# Fitting a nanobody to a DUF6950 protein

The site on this DUF6950 domain-containing protein poses a problem of mixed chemistry. Hydrophobic side chains on helix and strand lie beside acidic and basic ones, so a binder must cover oily surface without leaving buried polar groups unpaired.

Target: MTQPSELSRAEQLQAFIMAVEGKPVEWGRDDCTAWAADWVTEITGKEVPRLGSYSTLDEAHTIIDEAGGLDVLWSMALAPLSIYETPFEPQLGDVGIVNTSRLGHVGVIFAQDGVALWRSFQGTALIRPRARDIVKVWALPA

Starting nanobody: QVQLVESGGGLVQVGGSLRLSCVVSGSNLGLYIVGWYRQAPGKRREMVADIFSDGSADYAGSVKGRFTISRDNAKKTSYLQMNNVKPEDTGVYYCRLGNVYDYWGQGTQVTVSS

Predicted structure:
Amino acid sequence: MTQPSELSRAEQLQAFIMAVEGKPVEWGRDDCTAWAADWVTEITGKEVPRLGSYSTLDEAHTIIDEAGGLDVLWSMALAPLSIYETPFEPQLGDVGIVNTSRLGHVGVIFAQDGVALWRSFQGTALIRPRARDIVKVWALPA
Amino acid sequence: QVQLVESGGGLVQVGGSLRLSCVVSGSNLGLYIVGWYRQAPGKRREMVADIFSDGSADYAGSVKGRFTISRDNAKKTSYLQMNNVKPEDTGVYYCRLGNVYDYWGQGTQVTVSS
């Protein structure tokens, strides 16, 4: 029997997504990378290192470019937390990097049915990326 | 709670047009992929179209070029414009919102007559 205070990963993710309904993005606080990091912390209890100080998309891109790419930054941040890349299809709650036509690589949280979500200029964006556009997936521990 | 109400179904002649609407209450559309599915007699429910937050859309091959999905976020409404309908388009059409969970309307009947 599930206790009222214990939530499945789906229930936790739904609550996490709904908490930002109608909210504009705050760069450096809940943008695509920071939002995904907050989700990892929510599920694992582990503190995820941040990109550093930034308040605009351009500043974030500079940090990412200097590091050699978003995938490099995420690998560096997640591997010490024992959160590893997976070659398998994303599962609900996994995080990853998707290539988009307008923004290039973005950090996402995966939901059901291949849906990927991220925070950007218009708040929260959702797509179902094609397999070729999924750059990397990290599986969250059970 | 999120609720979906479809409308606009009915009888349409082969080659004709029909527009379906789905009004959503209990949430904004921006948190979901918005879709239309259908179930023909004797068949499984199948995807017809999905529209994403960036305005791009996917269509089933059997309707591509004839149907157009759109949404009006301000009105919390999804539309399926059905043009040049064929007998095989007959079925119950369901509006869908999806992210972590799926939400479905109760459906609207579309019948294509010759």

All structures and outcomes here come from computation rather than measurement. Residues are numbered sequentially along each chain, not by an antibody scheme. Each round mutates the working design, the best nanobody so far, and mutations carry forward only where stated.

## Round 1: Tyr32 to Val, Asp58 to Glu

Problem: Are Tyr32 to Val and Asp58 to Glu likely to strengthen binding?

Solution: No, they probably weaken it greatly, and no reliable complex is predicted. Tyr32 in CDR1 only grazes target Gln14, Met18 and Leu126, while Asp58 in CDR2 brushes target Arg130. Such light contacts do not explain the loss, and neither mutation is isolated.

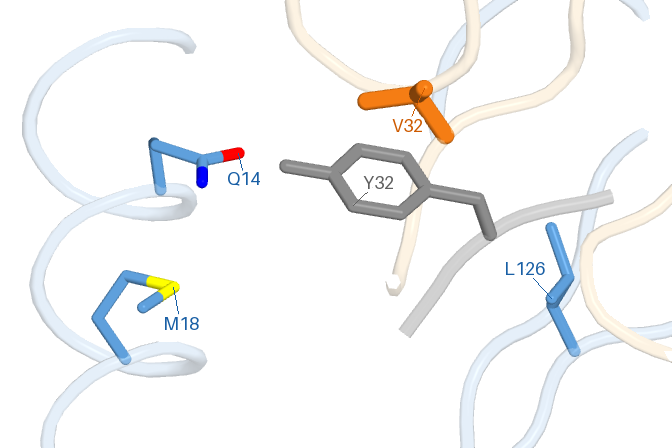
Tyr32 to Val near target Gln14, Met18 and Leu126, with the old side chain gray, the new one orange and target residues blue. In every panel, a dashed line is a polar contact in that particular model; the text follows the consensus of the predictions, so the two can differ.

## Round 2: Asn28 to His

Problem: Would Asn28 to His tighten or loosen the grip on the target?

Solution: Neither, likely. Asn28 in CDR1 hydrogen-bonds to target Glu21. Histidine rests against that glutamate and bonds to it through the binder's backbone, apparently an even trade.

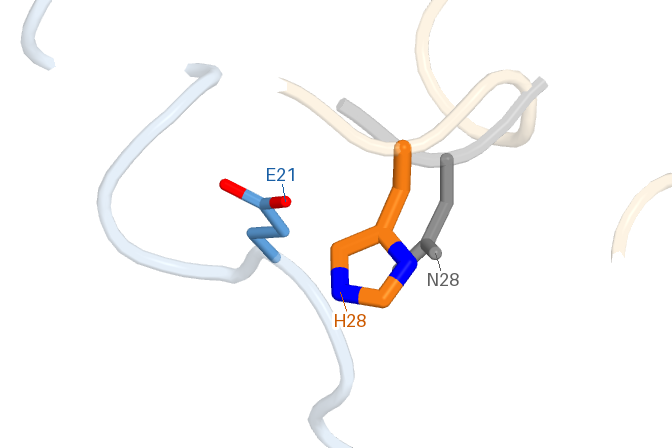
Asn28 to His beside target Glu21.

## Round 3: Tyr101 to Arg

Problem: Would the Tyr101 to Arg variant bind better or worse than the working design?

Solution: Far worse, by prediction. Tyr101 in CDR3 lies against Ala10 and Gln14 of the target helix and hydrogen-bonds to the backbone of target Glu11, while its own backbone bonds to target Gln112. Arginine yields no credible placement, perhaps because a flexible, charged chain replaces a flat ring poorly.

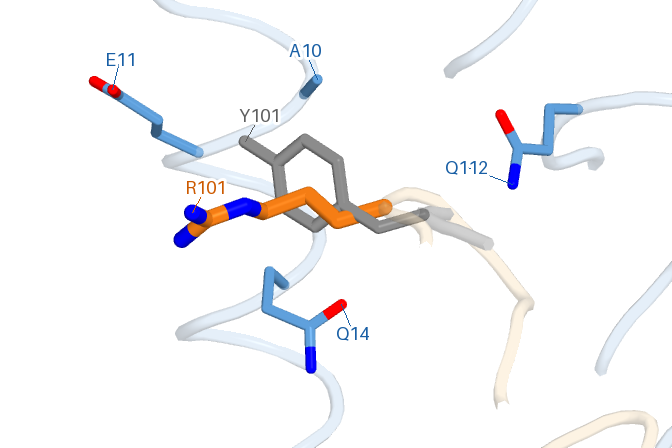
Tyr101 to Arg near target Ala10, Glu11, Gln14 and Gln112.

## Round 4: Asn28 to Arg, Leu31 to Thr

Problem: Weaker or stronger: the binder with Asn28 to Arg and Leu31 to Thr?

Solution: Much weaker in the model, which finds no dependable fit. Leu31 in CDR1 covers target Ile17, Met18, Glu21 and Thr124. Shorter, polar threonine may leave that patch bare, but the Asn28 side chain that partners target Glu21 changes too.

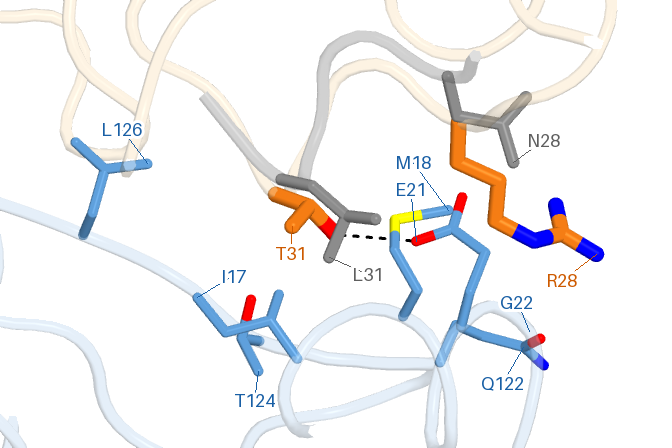
Leu31 to Thr and Asn28 to Arg near target Ile17, Met18, Glu21 and Thr124.

## Round 5: Tyr101 to Ser

Problem: Is Tyr101 to Ser likely to strengthen binding?

Solution: No, it probably weakens it severely, leaving the docking uncertain. Serine keeps a hydroxyl, but seems too short to reach the backbone of target Glu11 or cover target Ala10 and Gln14.

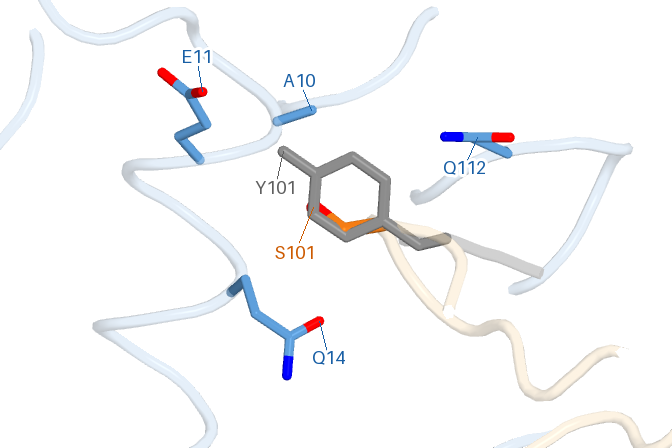
Tyr101 to Ser near target Ala10, Glu11 and Gln14.

## Round 6: Tyr101 to Val

Problem: Would Tyr101 to Val tighten or loosen the grip?

Solution: Loosen it sharply, the model predicts, with no convincing complex. Valine offers the target helix a nonpolar surface but lacks tyrosine's reach and hydroxyl, suggesting that hydrophobicity alone is insufficient.

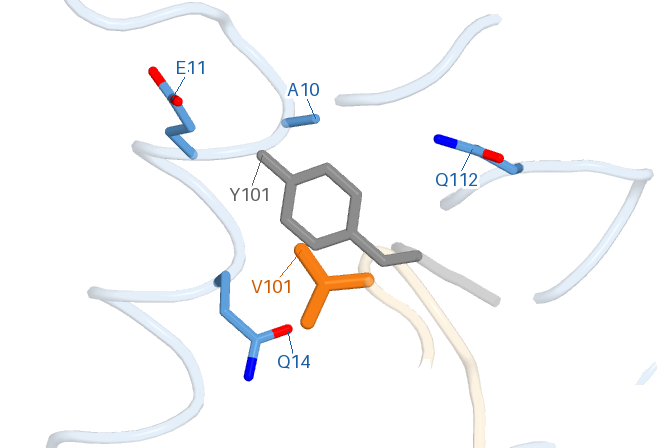
Tyr101 to Val near target Ala10, Glu11 and Gln14.

## Round 7: Leu31 to Phe

Problem: Would the Leu31 to Phe variant bind better or worse than the working design?

Solution: Far worse, as computed, and it cannot be placed reliably. Phenylalanine is hydrophobic like leucine, but its rigid ring may fit badly against target Ile17 and Met18. Shape appears to matter here.

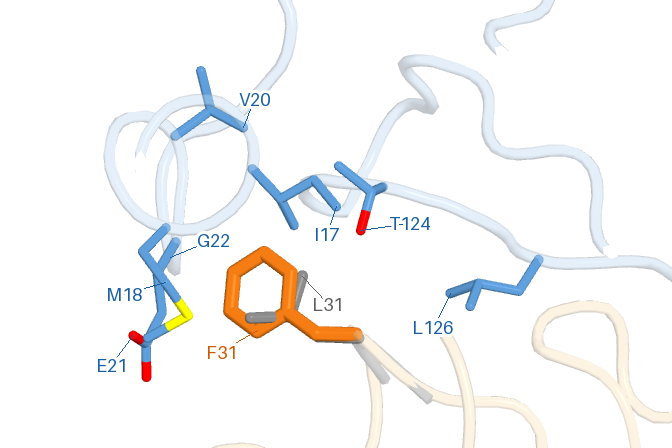
Leu31 to Phe near target Ile17, Met18, Glu21 and Thr124.

## Round 8: Val100 to Ser

Problem: Weaker or stronger: the binder with Val100 to Ser?

Solution: Much weaker by prediction, with no settled binding position. Val100 in CDR3 nestles against target Ala10, Leu13 and Gln14. Serine probably gives up that packing and brings a hydroxyl into largely nonpolar surroundings.

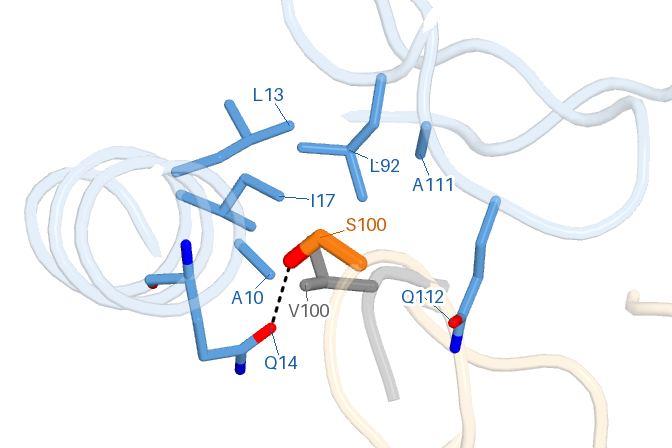
Val100 to Ser near target Ala10, Leu13 and Gln14.

## Round 9: Leu31 to Phe, Val100 to Leu

Problem: Are Leu31 to Phe and Val100 to Leu likely to strengthen binding?

Solution: No, they probably weaken it greatly, and no trustworthy complex emerges. Both enlarge side chains facing the target helix. Phe31 alone does similar damage, so the effect of Leu100 remains unknown.

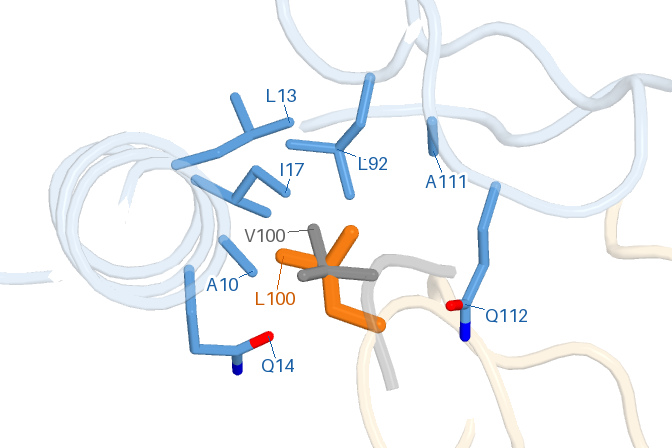
Val100 to Leu near target Ala10, Leu13 and Gln14.

## Round 10: Arg96 to Met, Tyr101 to Phe

Problem: Would Arg96 to Met and Tyr101 to Phe tighten or loosen the grip?

Solution: Loosen it drastically in the prediction, which loses any dependable fit. Arg96 in CDR3 forms a salt bridge with target Asp113, though it sits near the like-charged target Arg128. Methionine removes the charge, while phenylalanine removes the hydroxyl available to target Glu11. Either loss could be responsible.

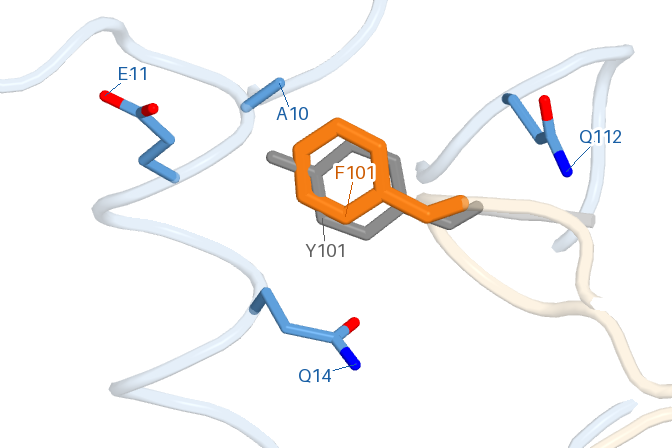
Tyr101 to Phe near target Ala10, Glu11 and Gln14.

## Round 11: Gly98 to Ser, Tyr101 to His

Problem: Would the variant with Gly98 to Ser and Tyr101 to His bind better or worse?

Solution: It is expected to bind far worse, and its placement is unresolved. Gly98 in CDR3 only skims target Gln112. Histidine's smaller ring may not span the helix contacts of Tyr101, consistent with earlier replacements, but serine could contribute too.

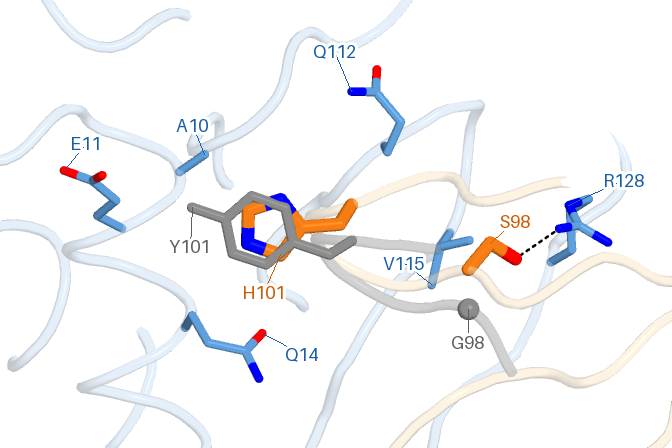
Tyr101 to His and Gly98 to Ser near target Ala10, Gln14, Gln112 and Arg128.

## Round 12: Gly30 to Phe

Problem: Weaker or stronger: the binder with Gly30 to Phe?

Solution: Neither, by prediction. Gly30 in CDR1 makes only glancing contact with target Thr124 and Leu126. Phenylalanine reaches target Gln122, but binder Leu31 loses target Thr124, so the changes may cancel.

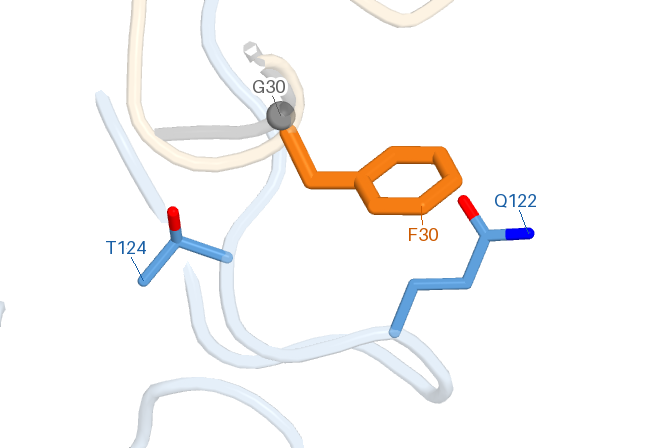
Gly30 to Phe near target Gln122 and Thr124.

## Round 13: Asn28 to Arg

Problem: Is Asn28 to Arg likely to strengthen binding?

Solution: No, it probably weakens it. Arginine bonds to target Glu21 through the binder's backbone, without forming a salt bridge. Binder Ile33 gains target Leu126 and binder Asp58 pairs with target Arg128, so the contacts leave the decline unexplained. It is milder than in round 4, implicating Thr31 there.

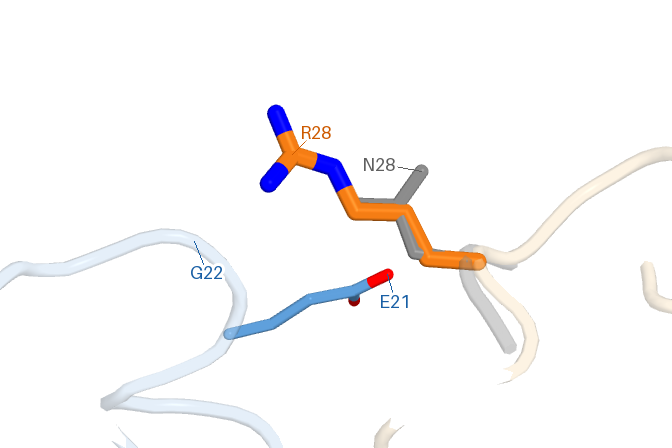
Asn28 to Arg near target Glu21 and Gly22.

## Round 14: Ile33 to Val

Problem: Would Ile33 to Val tighten or loosen the grip?

Solution: Tighten it, the model predicts. Ile33 in CDR1 touches target Val115. Valine keeps that contact and adds target Leu126, which binder Phe52 now also meets. Losing one carbon may let the binder settle closer to the hydrophobic strands. Val33 joins the working design.

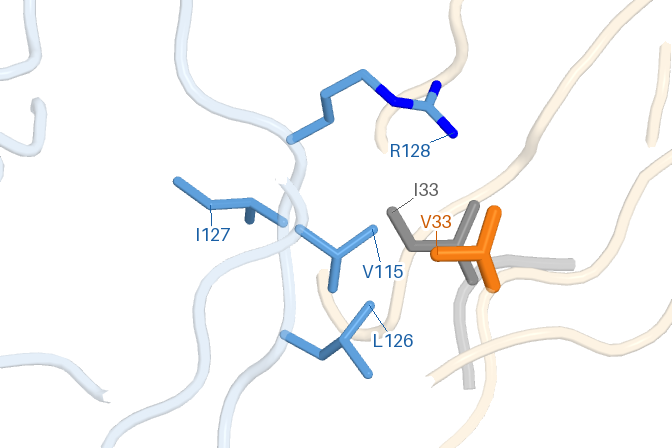
Ile33 to Val near target Val115, Leu126 and Ile127.

## Round 15: Phe52 to Leu

Problem: Would the Phe52 to Leu variant bind better or worse than the working design?

Solution: Worse, as computed. Phe52 in CDR2 spans target Leu126, Ile127 and Arg128. Leucine keeps only the latter pair, and neighbouring binder Ser53 loses its packing and hydrogen bonds with target Leu126. The ring probably helps align CDR2 with the target strand.

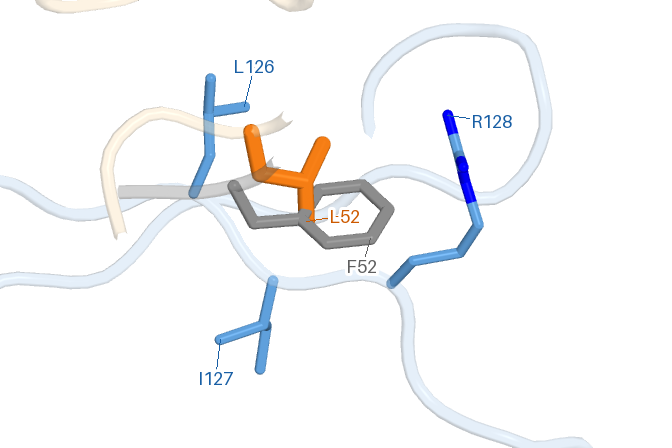
Phe52 to Leu near target Leu126, Ile127 and Arg128.

## Round 16: Gly30 to Arg, Gly98 to Asn

Problem: Weaker or stronger: the binder with Gly30 to Arg and Gly98 to Asn?

Solution: Much stronger, by prediction. Neither glycine makes a firm target contact, whereas Arg30 forms a salt bridge with target Glu21 and Asn98 hydrogen-bonds to target Arg128. Binder Val33 also gains target Ile127, and binder Asp54 meets target Arg102.

The new polar pairs plausibly outweigh the costs: binder Leu31 loses target Ile17 and Thr124, binder Phe52 loses target Leu126, and framework Lys64 approaches the like-charged target Arg130. Neither mutation can be credited alone. Both join Val33 in the working design.

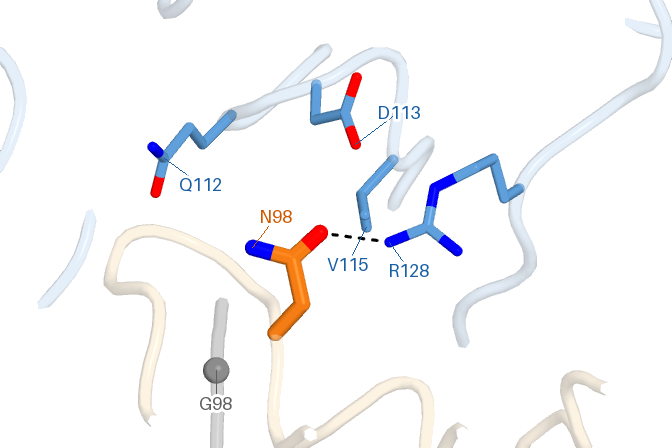
Gly98 to Asn near target Gln112, Asp113 and Arg128.

## Round 17: Asn99 to Val

Problem: Is Asn99 to Val likely to strengthen binding?

Solution: No, it probably weakens it greatly. Valine keeps this CDR3 position's backbone hydrogen bond with target Gln112 and adds packing against target Leu117 and Leu126. Binder Asn28 and Tyr101 gain contacts, but binder Val33, Ser53 and Asp54 lose packing with target Ile127, Ala125 and Arg102, respectively. The binder may tilt toward the helix, though that hardly explains so large a drop.

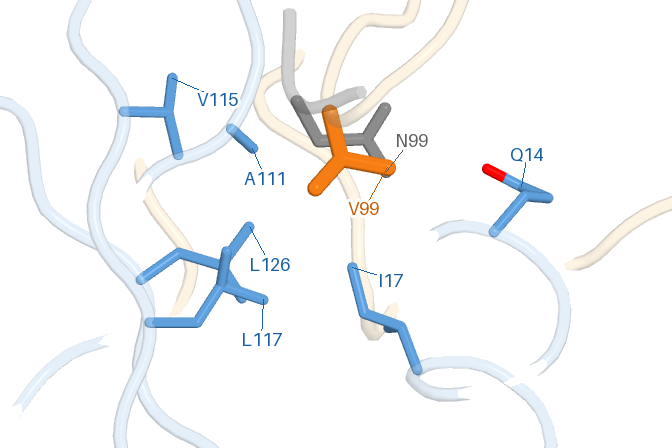
Asn99 to Val near target Val115, Leu117 and Leu126.

## The resulting design

The best design carries Gly30 to Arg, Ile33 to Val and Gly98 to Asn. It is predicted to bind far better than the starting nanobody, with a confidently modelled interface.

Final nanobody: QVQLVESGGGLVQVGGSLRLSCVVSGSNLRLYVVGWYRQAPGKRREMVADIFSDGSADYAGSVKGRFTISRDNAKKTSYLQMNNVKPEDTGVYYCRLNNVYDYWGQGTQVTVSS

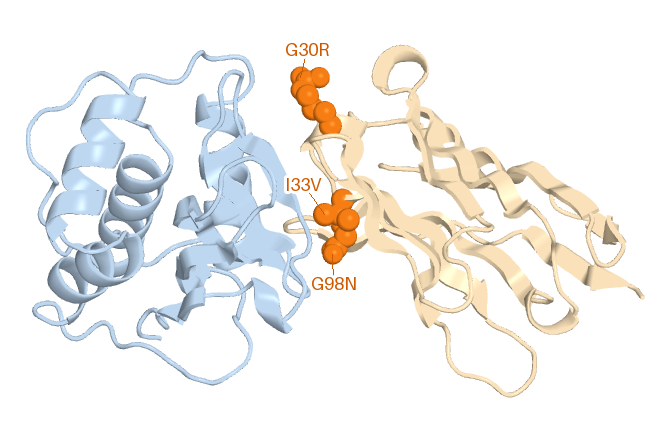
The whole final complex, target pale blue and binder pale orange, with side chains that differ from the start as orange spheres.

## What this target wants from a binder

Against the target helix, the predictions favor closely fitted side chains: binder Leu31 on Met18, Val100 on Ala10, Leu13 and Gln14, and Tyr101 on Gln14. On the target strands, they favor compact binder Val33 against Val115, Leu126 and Ile127, and aromatic Phe52 against Ile127 and Arg128. Binder Ser53 and Asn99 supply backbone hydrogen bonds to target Leu126 and Gln112.

The target's charges appear to want complementary partners. Binder Arg30 pairs with Glu21 and Arg96 with Asp113, while binder Asp50, Asp54 and Asp58 pair with Arg128, Arg102 and Arg130, respectively. Binder Asn98 adds a neutral partner for Arg128.

The predictions argue against replacing binder Tyr101, and against arginine at 28, phenylalanine at 31, leucine at 52, valine at 99 and serine at 100.